# Nanobody designs against CRISPR-associated endoribonuclease Cas2

The target is Cas2 from Planctomycetota: MSRYVAAYDIARNSRRDRVARILREYGRRVQRSVFEIDIDPEDLNDLQLRIGSLLARDDRFDFFPIDVRFPQRRLSWQRNPLVDSCVIVIG

The starting nanobody, numbered sequentially like the target: QVQLVESGGGLVQAGGSLRLSCAASGISSSIARMAWYRQDPGKQRALVARITSRSYIRYDDSVKGRFTISRDNAKNTVHLQMNSLKPEDTAVYYCNAATEYTDDEYWGQGTQVTVSS

Modelled complex:
Amino acid sequence: MSRYVAAYDIARNSRRDRVARILREYGRRVQRSVFEIDIDPEDLNDLQLRIGSLLARDDRFDFFPIDVRFPQRRLSWQRNPLVDSCVIVIG
Amino acid sequence: QVQLVESGGGLVQAGGSLRLSCAASGISSSIARMAWYRQDPGKQRALVARITSRSYIRYDDSVKGRFTISRDNAKNTVHLQMNSLKPEDTAVYYCNAATEYTDDEYWGQGTQVTVSS
């Protein structure tokens, strides 16, 4: 298992920015306080320690494993902006 | 203006080798990671190899032991040494970079790798 959703609720801007900076090494932001990351198990313990050292008592942080076998099954709420701007079709 | 320029793709016989290079220019800020992705027709881009600013490396299982990612820290350049190439490695390969302090992410134009039987 090598992909996770990292979701957090961190009040202080400086801690939140530090957490995001770490997560950008492994993935990308998908929502305001949510990243998707890829990480090998041998690096996961170090990541957990780096994040944990930044959290205050009232902060929340979770990793949720993602099943990567069917990536096309990901569902997103997204309007179809390309329908409204179908100016160039490449294919 | 950040620009990623890929090179080193081409046609090679099965069992052969290629070395992809990606040079990032116009970067005034720290890079969190550089990576290589591949895209097969009709599919989403898939991570092949990644190296972080702290030199943590991830490979897709299908390329472990055959491909090696490396980064020249002084030049903001990433390389992918592709050995023991197989026909199933045929794809467009894209260079990718993410910045440390913003959500900016950059992609190269892609380079075709074709491995013939």

All structures and effects described here are model predictions, and none has been checked by experiment.

## N96S + Y101I

In the binder's CDR3, N96 grazes target R28, while Y101 packs against target R21 and hydrogen bonds to it. The pair is computed to be roughly neutral, so the starting sequence remains the working design. S96 has no steady contact, I101 only brushes target R21 and R24, and binder R58 gains a salt bridge to target D38. The tyrosine's hydrogen bond seems dispensable, unless that gain masks its loss.

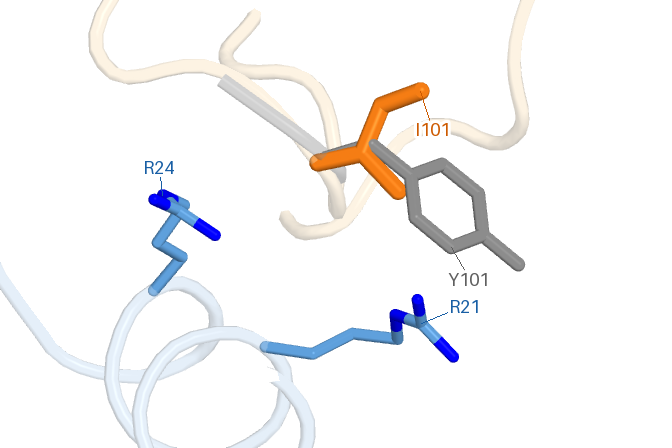
Y101I beside target R21 and R24, with the old side chain gray, the new one orange and target residues blue. Each close-up shows one of several predicted models, with close polar atoms joined by dashes; some don't hold up in repeat predictions, and the text doesn't count them.

## T102I

Binder T102, in CDR3, makes a backbone hydrogen bond to target R24. Isoleucine here is computed to be strongly unfavorable, and no reliable binding pose emerges. A backbone bond could in principle survive the substitution, so threonine's compact, polar side chain may help shape the loop.

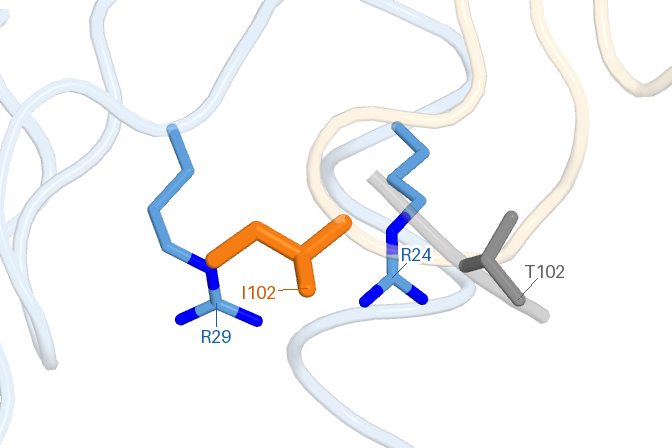
T102I overlaid on the earlier pose, near target R24 and R29.

## T102Y + D103A

This design changes binder T102 and its neighbor D103, which forms salt bridges with target R24 and R29 and packs against the latter. The computed effect is highly unfavorable, leaving the nanobody without a dependable placement. Alanine cannot pair with the arginines and tyrosine adds considerable bulk, so either could be responsible.

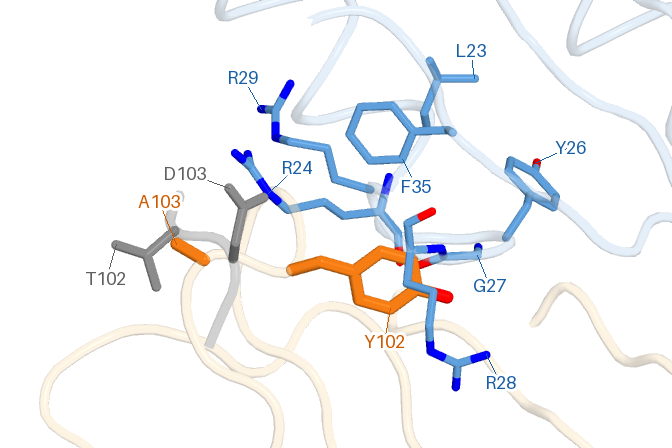
T102Y + D103A overlaid on the earlier pose, around target R24, R28 and R29.

## S53I

Binder S53 sits in CDR2 and has no steady contact with the target. The substitution is computed to be favorable and enters the working design. I53 packs against target E25, which also gains a hydrogen bond from binder T52 and a salt bridge with binder R54. The larger side chain probably covers the glutamate's nonpolar stem and settles the loop around it.

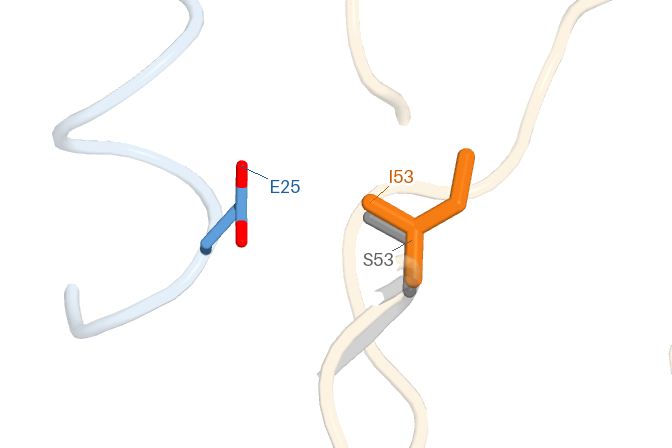
S53I next to target E25.

## R54S + E100R

Binder R54, in CDR2, forms a salt bridge with target E25 but also lies against the like-charged target R50. Binder E100, in CDR3, packs on target R21 and makes a backbone hydrogen bond to target R24. Together the substitutions are computed to be favorable, and both are carried forward.

S54 hydrogen bonds to target E25 and R50, and R100 keeps the glutamate's contacts. Binder R58 gains a salt bridge to target D38, and binder E105 now packs on target R28. Relief of charge repulsion at position 54 is a plausible cause, although neither substitution is tested alone.

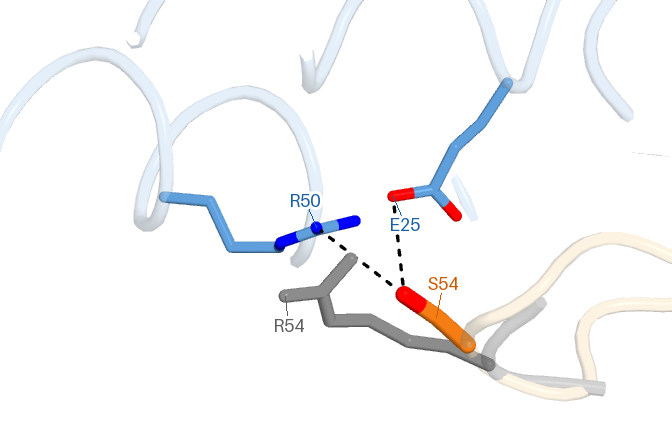
R54S with target E25 and R50.

## T52S

Binder T52, in CDR2, both packs against target E25 and hydrogen bonds to it. Shortening it to serine is computed to be very unfavorable, with no trustworthy pose. Serine retains the hydroxyl, which suggests that threonine's methyl group matters, either for packing or for orienting that hydroxyl.

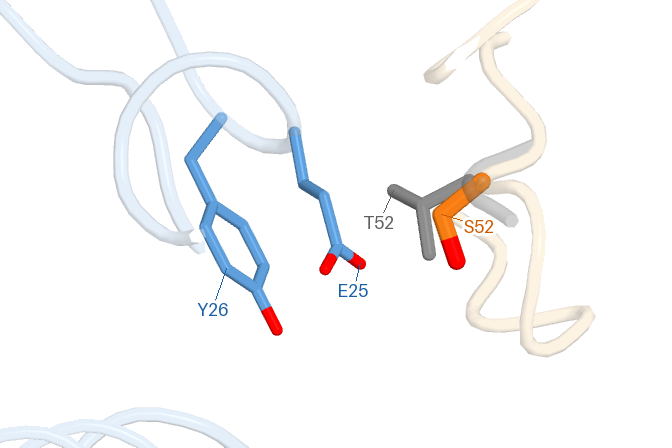
T52S overlaid on the earlier pose, beside target E25 and Y26.

## R33Y + D103Y

Binder R33, in CDR1, hydrogen bonds to the backbone of target R24 and G27, packs on target E25 and sits near the like-charged target R28. Binder D103 pairs with target R24 and R29. The two tyrosines are computed to be markedly unfavorable, and the complex cannot be modelled reliably. Two sets of polar contacts are at stake, so the loss cannot be assigned to one position.

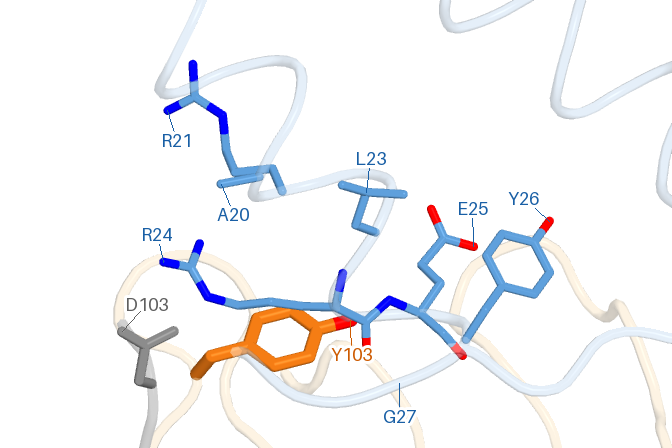
D103Y overlaid on the earlier pose, with target residues including A20, L23 and R24.

## R33P + R100T

Here binder R33, with its bonds to the target backbone, changes along with binder R100, which touches target R21 and R24. The result is computed to be severely unfavorable, and the pose becomes uncertain. Proline donates no hydrogen bonds and restricts the binder's backbone, a possible explanation, though T100 may contribute.

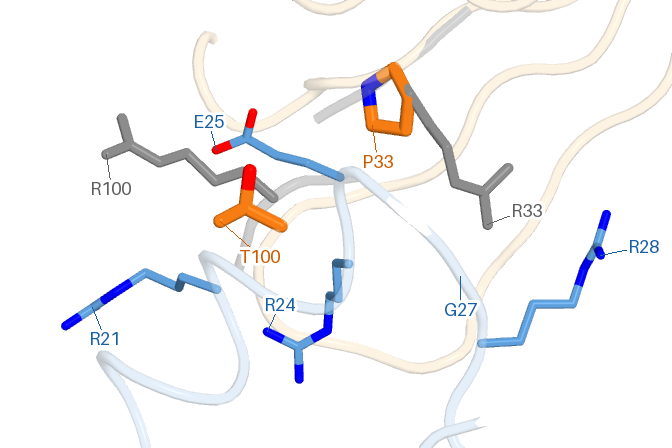
R33P + R100T overlaid on the earlier pose, near target R21, R24, G27 and R28.

## T102A

Alanine replaces binder T102, whose backbone bonds to target R24. This is computed to be strongly unfavorable, with no settled pose. Since a smaller residue fails as the larger ones do, crowding alone is an unlikely explanation. Threonine's branching and closely held hydroxyl may together support the CDR3 conformation.

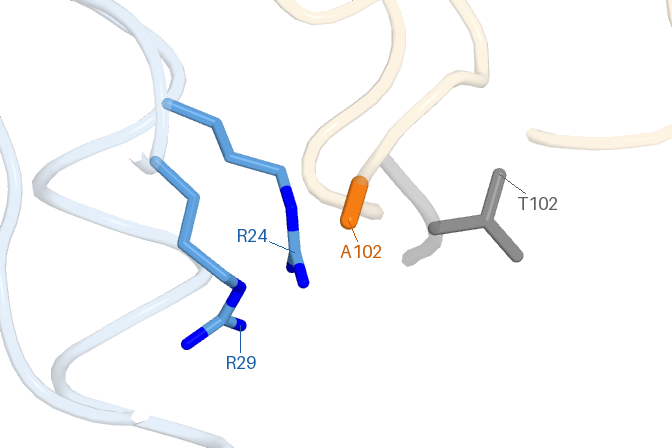
T102A overlaid on the earlier pose, near target R24 and R29.

## I57N + D103M

Binder I57, in CDR2, lightly contacts target D40 and D43, while binder D103 bridges target R24 and R29. The combination is computed to be highly unfavorable and yields no convincing complex. Methionine offers the arginines no countercharge, which is the likelier cause, but an effect of N57 cannot be excluded.

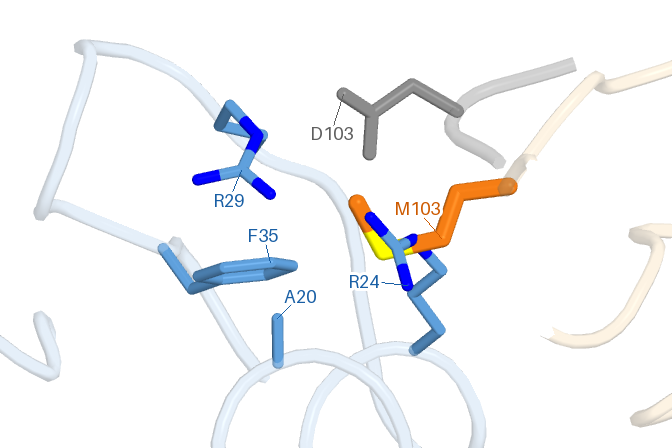
D103M overlaid on the earlier pose, among target A20, R24, R29 and F35.

## R33K + I53V

Binder R33 bonds to the backbone of target R24 and G27, and both it and binder I53 pack on target E25. Although chemically conservative, the pair is computed to be very unfavorable, and the binder finds no reliable placement. Lysine keeps the charge but lacks arginine's broad array of hydrogen bond donors, while valine has less reach than isoleucine. Either difference could matter.

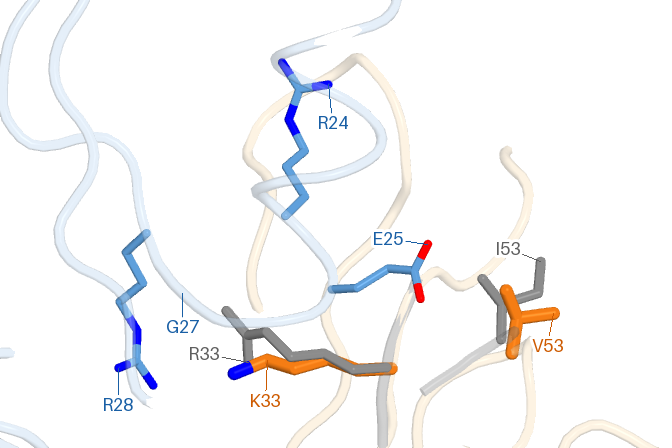
R33K + I53V overlaid on the earlier pose, by target R24, E25, G27 and R28.

## S28T + T99N

Binder S28, in CDR1, has no steady target contact, and binder T99, in CDR3, only skims target R24. The change is computed to be favorable, and the working design takes both substitutions. T28 still makes no steady contact and N99 still skims the same arginine, so the contacts do not explain the gain.

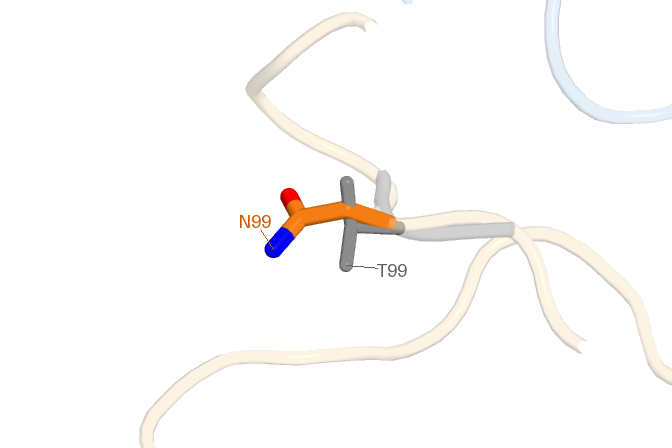
T99N, with no target residue close enough to be drawn.

## D103W

This design changes only binder D103, the salt bridge partner of target R24 and R29. Tryptophan is computed to be sharply unfavorable, with no credible pose. Alongside the paired alanine, tyrosine and methionine substitutions, this suggests that the site needs a compact, negatively charged side chain.

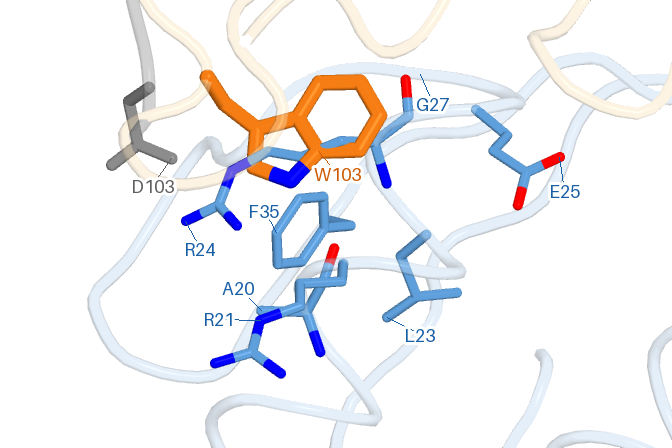
D103W overlaid on the earlier pose, with target residues including A20, R24 and F35.

## T52H + E105R

Binder T52 packs on and hydrogen bonds to target E25. Binder E105, in CDR3, packs on target R28 and forms a salt bridge with it. The computed outcome is strongly unfavorable, and no dependable pose remains. Histidine may fit poorly in threonine's place, and R105 would put a positive charge beside an arginine, but their effects cannot be separated.

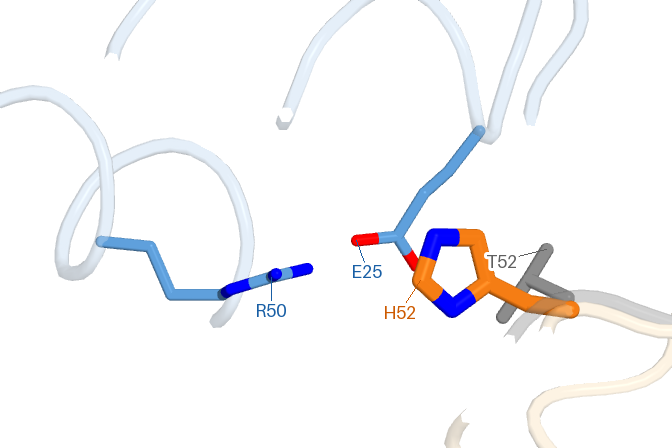
T52H overlaid on the earlier pose, near target E25 and R50.

## R100Q

In the working design, binder R100 contacts the target through a backbone hydrogen bond to R24. Glutamine is computed to make little difference, so arginine stays. Q100 keeps that bond and packs on target R21. Glutamate, arginine and glutamine all support the bond, suggesting that the backbone matters more here than the charge.

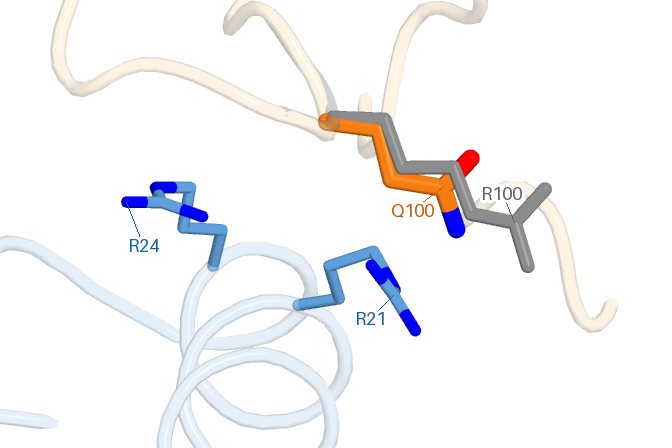
R100Q beside target R21 and R24.

## A32G + R33L

In CDR1, binder A32 packs on target R24 and E25, and binder R33 bonds to the backbone of target R24 and G27. This pair is computed to be heavily unfavorable, and the pose shifts. G32 has no steady contact, while L33 packs on target G27 and R28 without hydrogen bonding.

Binder R50 loses its packing on target Y26 and its bonds to the backbone of target Y26 and D38, forming a salt bridge with D38 instead. Binder T52 now packs on target Y26, and binder Y56 on target M1. These rearrangements suggest that the CDR1 contacts help position CDR2.

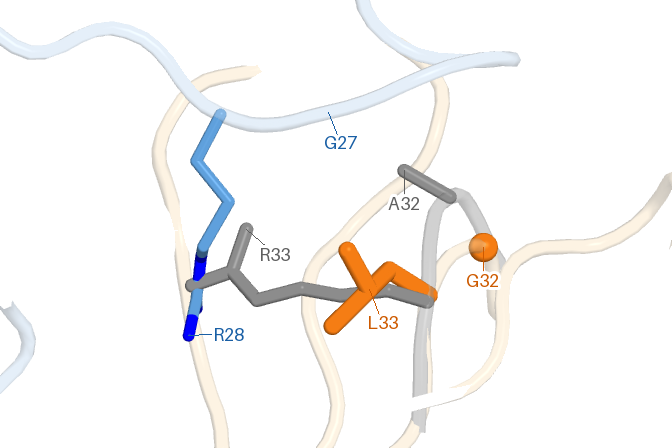
A32G + R33L near target G27 and R28, with the old binder overlaid on the new pose.

## R33M + I57L

Binder R33, bonded to the backbone of target R24 and G27, is replaced together with binder I57, which grazes target D40 and D43. The design is computed to be unfavorable by a wide margin. M33 merely packs on target R28, and L57 has no steady contact. Binder T52 and S54 each lose a hydrogen bond to target E25, S54 loses another to target R50, and binder R58 nears the like-charged target R3. Losing arginine's hydrogen bonds may loosen the neighboring loop, though L57 could share responsibility.

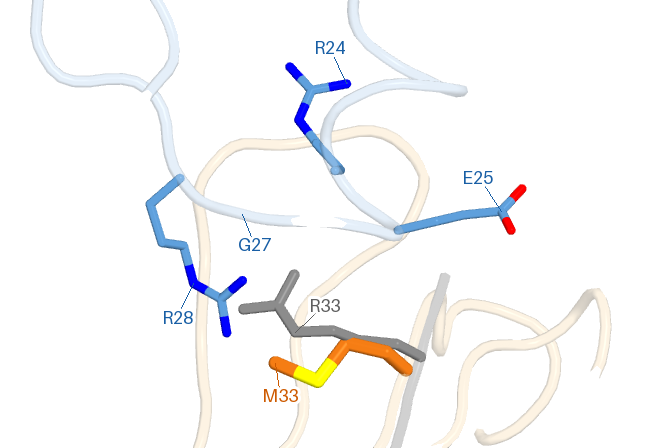
R33M with target R24, E25, G27 and R28.

## The final design and what the target wants

The best design carries S28T + S53I + R54S + T99N + E100R. It is computed to be far more favorable than the start, with a confidently predicted interface.

Its sequence is: QVQLVESGGGLVQAGGSLRLSCAASGITSSIARMAWYRQDPGKQRALVARITISSYIRYDDSVKGRFTISRDNAKNTVHLQMNSLKPEDTAVYYCNAANRYTDDEYWGQGTQVTVSS

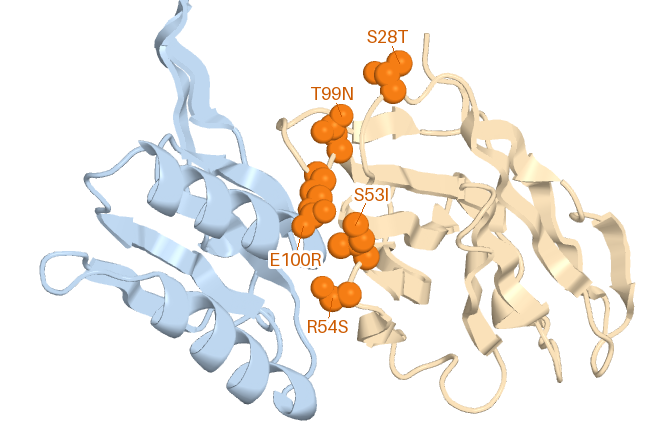
The final complex, with the target pale blue, the binder pale orange and side chains that differ from the start as orange spheres.

The predictions favor acidic CDR3 residues facing the target's arginines: binder D103 for target R24 and R29, and binder E105 for target R28, though E105 is never changed alone. They also favor threonine at binder position 102, whereas positions 100 and 101 appear more tolerant.

Around target E25, the preferred CDR2 has threonine at 52, hydrophobic isoleucine at 53 and a small, polar serine at 54, which also bonds to target R50. In CDR1, arginine at 33 appears important for reaching the target backbone. Every design replacing it scores far worse, although each also carries another substitution.

Other contacts are modelled but never varied. Binder Y37, in the framework, bonds to target R28, binder R50 and Y56 pack on target Y26, and binder R58 pairs with target D38 and D40.

The predictions argue against removing the charge at binder position 103, trimming T52 or replacing T102, and more tentatively against replacing R33 or placing positive side chains beside target R28 or R50 at binder positions 105 and 54.